Our target is the BTB/POZ domain-containing protein At4g08455 from Arabidopsis thaliana. The site is a mostly helical surface, where hydrophobic side chains lie among charged and polar ones.

Here is the target sequence: MRCISCREEYLPRNAGTCKECYVEAGETEEELKREIDDLKAKVAFLRLSSSLDHGTSSTSRSFTDVVLIASEDNAGSPPIPAHKSVLVSRSPVFKAMLENEMEESLSGTIKISDVSYDALRTFVYYLYTAEACLDEQMACDLLVMSEKYQVKHLKSYCERFLVTKLSPDNSLMTYAFAHQHNAKHVLDAALSQIVENMDKLTKREEYMELVEKDPRLIVEIYEAYLSKQVNTAAGGTSTSKTS

The binder is a 125-residue nanobody, which starts as: EVQLVESGGGLVQPGGSLRLSCAASRFTFSMYAMYWVRQAPGKGLEWVSEISQDGSYTKYPDSVKGRFTISRDNAKNTLYLQMNSLRPEDTAVYYCAAGSYRPFPSGTKQYWNYRGQGTLVTVSS

Here is the predicted structure of the unmutated complex.
Amino acid sequence: MRCISCREEYLPRNAGTCKECYVEAGETEEELKREIDDLKAKVAFLRLSSSLDHGTSSTSRSFTDVVLIASEDNAGSPPIPAHKSVLVSRSPVFKAMLENEMEESLSGTIKISDVSYDALRTFVYYLYTAEACLDEQMACDLLVMSEKYQVKHLKSYCERFLVTKLSPDNSLMTYAFAHQHNAKHVLDAALSQIVENMDKLTKREEYMELVEKDPRLIVEIYEAYLSKQVNTAAGGTSTSKTS
Amino acid sequence: EVQLVESGGGLVQPGGSLRLSCAASRFTFSMYAMYWVRQAPGKGLEWVSEISQDGSYTKYPDSVKGRFTISRDNAKNTLYLQMNSLRPEDTAVYYCAAGSYRPFPSGTKQYWNYRGQGTLVTVSS
Repeated sequence: MRCISCREEYLPRNAGTCKECYVEAGETEEELKREIDDLKAKVAFLRLSSSLDHGTSSTSRSFTDVVLIASEDNAGSPPIPAHKSVLVSRSPVFKAMLENEMEESLSGTIKISDVSYDALRTFVYYLYTAEACLDEQMACDLLVMSEKYQVKHLKSYCERFLVTKLSPDNSLMTYAFAHQHNAKHVLDAALSQIVENMDKLTKREEYMELVEKDPRLIVEIYEAYLSKQVNTAAGGTSTSKTS
Repeated sequence: EVQLVESGGGLVQPGGSLRLSCAASRFTFSMYAMYWVRQAPGKGLEWVSEISQDGSYTKYPDSVKGRFTISRDNAKNTLYLQMNSLRPEDTAVYYCAAGSYRPFPSGTKQYWNYRGQGTLVTVSS
């Protein structure tokens, strides 16, 4: 039996890998695990999560100088204490807001009226840690917030998540969402899937509703479909004969 | 931040009429389908009317069809609801809402992610 790594002959004990290559792969794996652990320790040291309290703690001790309030909920949402320095360093929009002596800079309060408490809390946590626990709904909420506050790192993260959840069933609505919120990576992925499934999707209720309610989106989809057909027909057209 | 401010509510007798207005600001109004929804005391939200982005498509549930008319003026960023032949069961807080596309759950088309504070309509003799 030959080793698939080094091609040396060996007795078949290790699924096509010789003992020496198996041991070397194990040593390499251990080195990589150690490097991952070292990087995790560095991230834990740099992360500010131990000094940040998201809306339920009475024990935050962090020299916070601004409060964010999710106004979508009635006046029961806990304020989220934060640091202006963190907000400014992560978002050009917060930088402009807080550096230009606007009401928010002077009052120390930023009211955000179009977001749930959970989405705002997760957004702020991301600004401190570069982590967010996403599901389909949270990814949409955070993508909208990341576009509004120009947090490109979070927007990219949300877009990658949404692309992994893309399917024919949700491709039309994902395209419309991405178009509305300027999410180009998701837009392109959704459009590609729509074009490849056009025959089935044009019969769906969502398609008919877009034709009636937002026909500009349908025109863009159809133009992309026609462009694909022309490129395919260009191969066929070069072999076609017109007498 | 998005702002939707409803007005025009009040007390009216059965058979009367009211016209609600919704002033919209801080978003591109013409890119959103708009809705009127209402909440009667002790009830959940009920869809009352829908109008497309350019105003060419409108839809109503049977409970208000023929009595209510939705319209919009994109130049003034304003949504309207004309309510005629009002009944006591129309008593509710009326909200203006903007539609946003959402891909989840699967098959979801529009989601009301912007909503005003509401205006109270009371129909009582």

Every structure and outcome that follows is computed, so treat each as a plausible prediction that nobody has measured. Residues are numbered sequentially along each chain, without an antibody numbering scheme.

At the start, the binder's CDR3 loop lays Tyr101, Pro103 and Phe104 across a target patch that includes Cys140 and Phe177, while its Arg102 pairs with target Asp141. In CDR2, Glu50 forms a salt bridge with target Lys213. Each design makes one swap in the best binder so far, the incumbent, and is judged against it.

We begin in CDR3 with W112S, replacing a tryptophan that has no steady target contact. The prediction is that this variant probably binds worse, so we drop it. Ser112 just grazes target Glu72, while the binder loses the Glu50 salt bridge and Ser100's hydrogen bonds to target Gln180 and His181. Those losses may outweigh the contacts gained elsewhere.

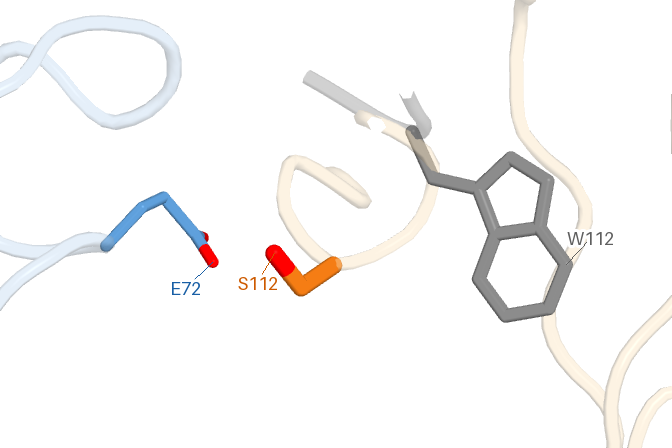
W112S near target Glu72, with the old side chain in gray, the new one in orange and the target in blue. Dashes in these pictures mark polar contacts in a single prediction; the description keeps to bonds found in a majority of the models.

W112I puts a branched hydrophobic side chain in place of that same tryptophan. Given this swap, the binder is predicted to bind about as before, and the incumbent stays. Ile112 only brushes target Asp114. Binder Glu1 and Met31 gain contacts while Phe104 loses some, which may even out.

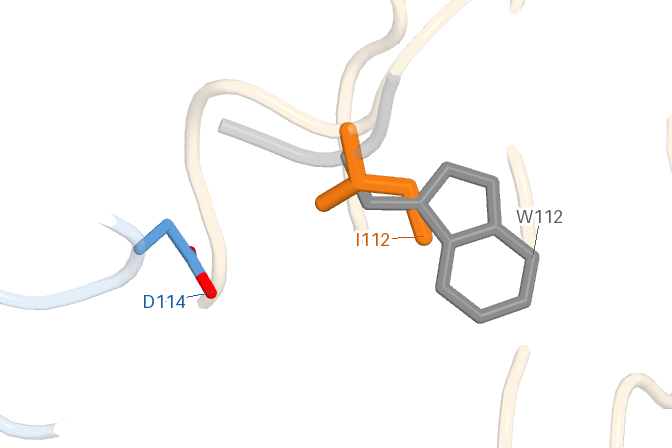
W112I beside target Asp114.

W112F trades the unengaged tryptophan for a smaller aromatic ring. Here's the takeaway: predicted binding improves greatly, and this design becomes the incumbent. Phe112 hardly reaches target Asp114, so direct contact doesn't explain the gain. Nearby, binder Tyr114 now rests against target Lys148, suggesting that a phenyl ring may help position the loop.

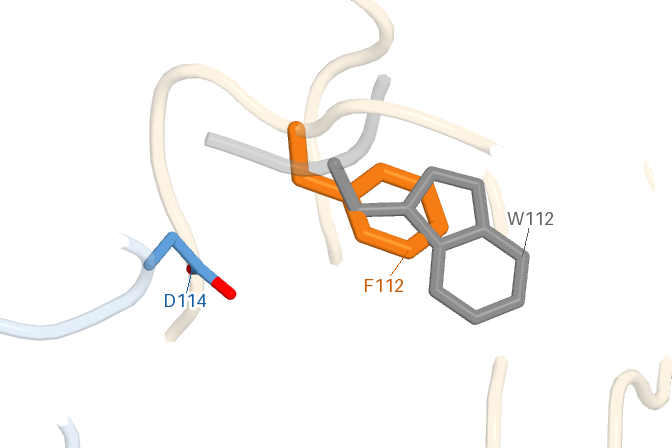
W112F beside target Asp114.

Next door, N113Y replaces an asparagine that hydrogen-bonds to target His181. With this swap, the binder is expected to bind less tightly, so we leave it behind. Tyr113 leans on target Val144, but the hydrogen bond is gone, and binder Tyr101 and Phe104 lose some packing. The ring seems a poor exchange for the polar link.

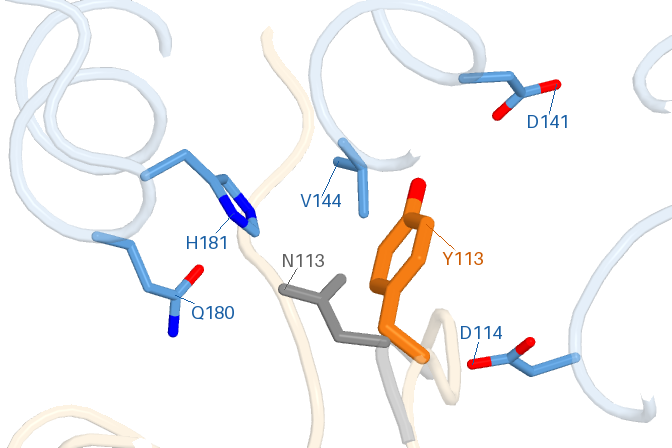
N113Y among target residues including Val144 and His181.

Over in CDR1, S30E changes a serine whose backbone hydrogen-bonds to target Arg216. The computed result is weaker binding, and the incumbent stands. Glutamate could in principle pair with arginine, but Glu30 scarcely meets it, and the backbone bond disappears. Some CDR3 packing goes too, so the cost may spread beyond CDR1.

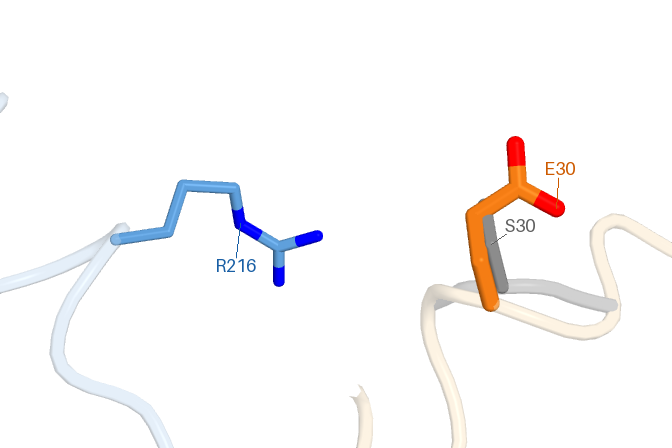
S30E next to target Arg216.

Back in CDR3, N113D turns the asparagine bonded to target His181 into an acid of similar shape. This variant is a keeper, predicted to bind better, and our new incumbent. Asp113 retains the hydrogen bond and also packs against target Val144. Tyrosine reaches that valine as well, so aspartate's advantage may lie in doing both.

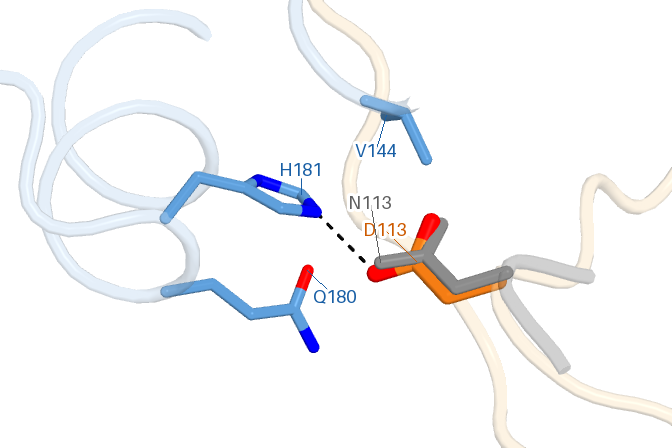
N113D with target Val144, Gln180 and His181.

In CDR2, S52Y enlarges a serine that sits against target Lys213. Given tyrosine here, the binder is predicted to bind worse, though with some doubt, and serine stays. Tyr52 contacts target Glu212 and Lys213, but binder Tyr57 loses both, and the Glu50 salt bridge breaks. The new ring appears to displace its neighbours.

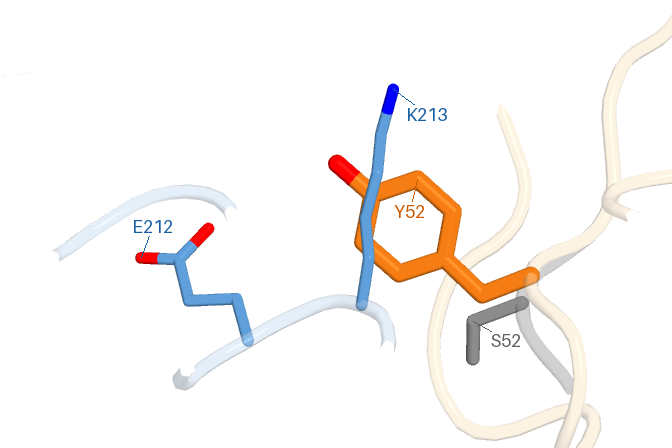
S52Y against target Glu212 and Lys213.

Now take M31Q, in CDR1, where methionine lies against target His179. The takeaway is that predicted binding deteriorates sharply, so the incumbent holds. The binder can no longer be placed reliably on the target, which leaves no contacts to explain why.

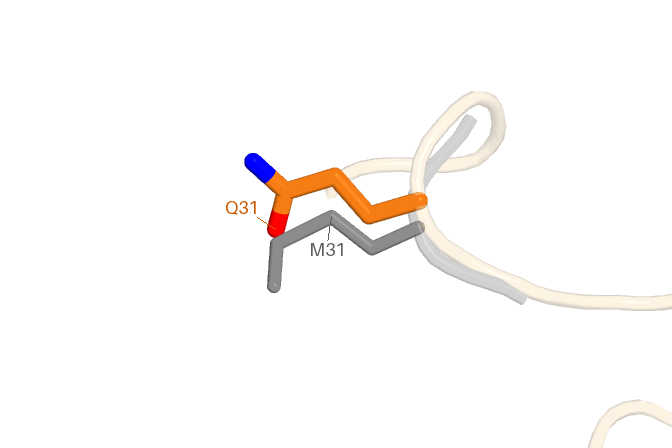
The M31Q swap, with no target residue close enough to draw.

M31K offers a long, positively charged side chain in place of that methionine on target His179. With it, the binder is expected to bind more tightly, and we carry it forward. Lys31 hydrogen-bonds to target Asn182 and the backbone of His179. It also lies along target Gln180, bonding to it through its own backbone. Lysine's reach and terminal amine may suit these polar partners in a way the shorter glutamine cannot.

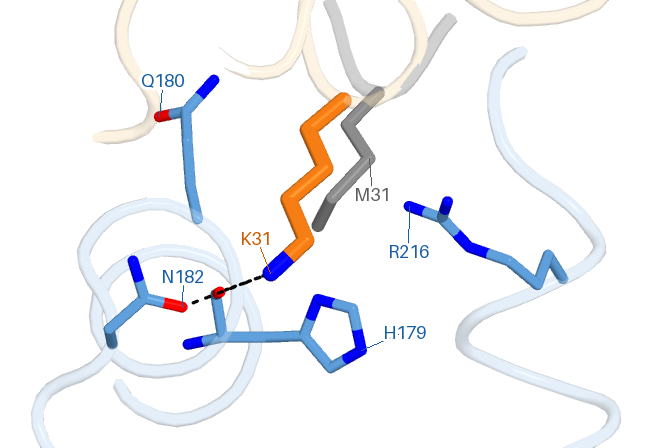
M31K with target His179, Gln180, Asn182 and Arg216.

S52Q returns to the serine touching target Lys213, this time with a flexible amide. Computed binding is far weaker, and we pass on it. Gln52 still touches the lysine and hydrogen-bonds to the backbone of target Glu212, but the whole binder sits differently. Together with the tyrosine design, this suggests there is little room here.

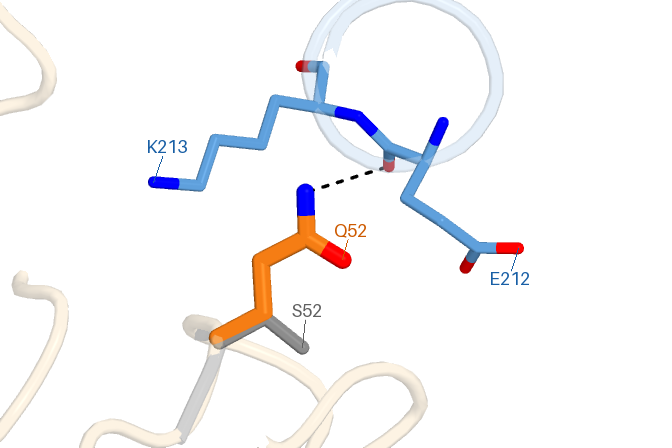
S52Q near target Glu212 and Lys213.

In CDR3, Y114W puts a larger ring system where tyrosine rests on target Lys148. This variant is one to drop, predicted to bind far worse. No dependable arrangement of the complex emerges. Tryptophan may be too bulky, but we have no contacts to confirm that.

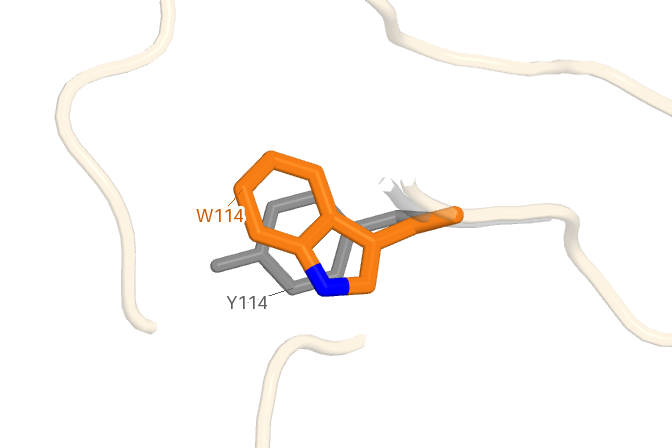
The Y114W swap, with no target residue within drawing distance.

K31Y replaces the lysine bonded to target His179, Gln180 and Asn182. Given this swap, the binder is predicted to bind worse, so lysine remains. Tyr31 packs against target His179, Gln180 and Arg216 and keeps the backbone bond to Gln180. The side-chain hydrogen bonds are lost, however, and packing apparently doesn't repay them.

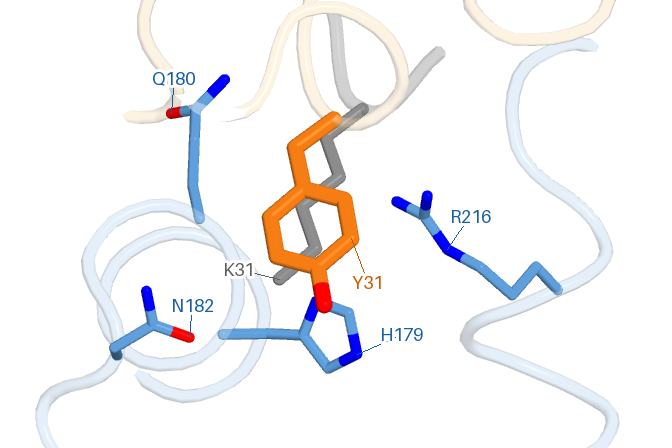
K31Y with target His179, Gln180, Asn182 and Arg216.

F112M exchanges the ring that skims target Asp114 for a flexible hydrophobic chain. Our takeaway: modelled binding deteriorates greatly, and phenylalanine stays. Met112 finds no lasting target contact, and the binder shifts to another orientation. That fits an indirect, loop-shaping role for Phe112 without proving it.

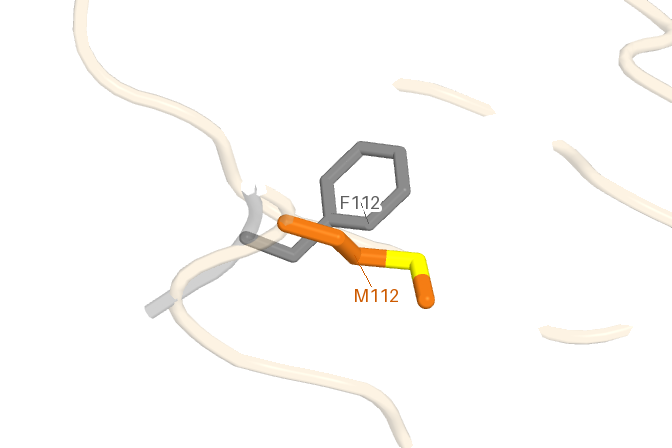
The F112M swap, with no target residue near enough to show.

F104L changes the CDR3 ring lying on target Glu136, Cys140 and Asn170. With leucine, the binder is expected to bind less tightly, and the incumbent is unchanged. Of those partners, Leu104 keeps only Glu136, presumably because it is too small to span the patch.

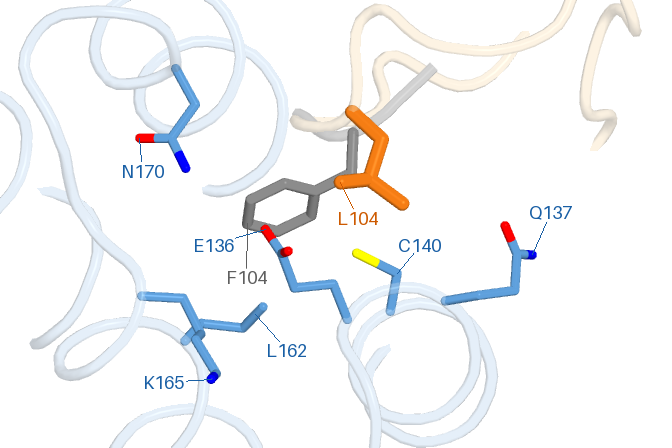
F104L among target residues including Glu136, Cys140 and Asn170.

The best design overall therefore carries W112F, N113D and M31K. It is predicted to bind far better than the start, with a confidently modelled interface.

Here is its sequence: EVQLVESGGGLVQPGGSLRLSCAASRFTFSKYAMYWVRQAPGKGLEWVSEISQDGSYTKYPDSVKGRFTISRDNAKNTLYLQMNSLRPEDTAVYYCAAGSYRPFPSGTKQYFDYRGQGTLVTVSS

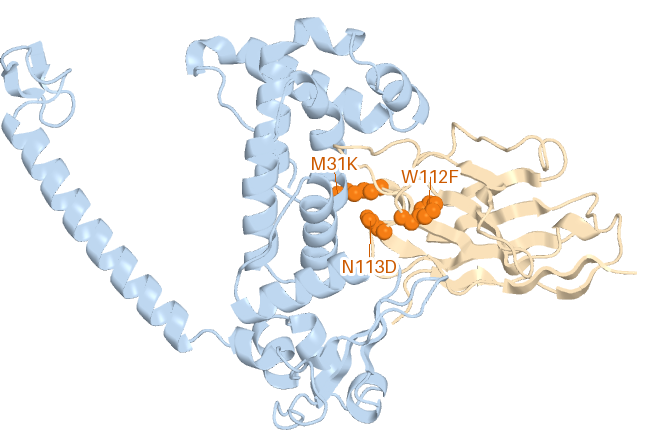
The final complex, with the target in pale blue, the binder in pale orange and the side chains changed by M31K, W112F and N113D as orange spheres.

So what does this target want? The predictions favor a CDR3 that covers its helices with rings: binder Tyr101 and Pro103 around target Phe177, Phe104 on target Cys140, and Tyr114 on target Lys148. Salt bridges accompany them, from binder Glu50, Arg102 and Arg115 to target Lys213, Asp141 and Asp73 respectively, although no swap tests these directly.

Along the target's polar stretch from His179 to Asn182, the predictions favor well-placed hydrogen bonds, from a long lysine at binder position 31 and a short aspartate at 113. They also prefer phenylalanine at 112, however little it touches, and small serines at 30 and 52. They argue against glutamate at 30, glutamine or tyrosine at 31, leucine at 104, and extra bulk at 52, 113 or 114. On this surface, a new contact seems most useful when the existing ones survive.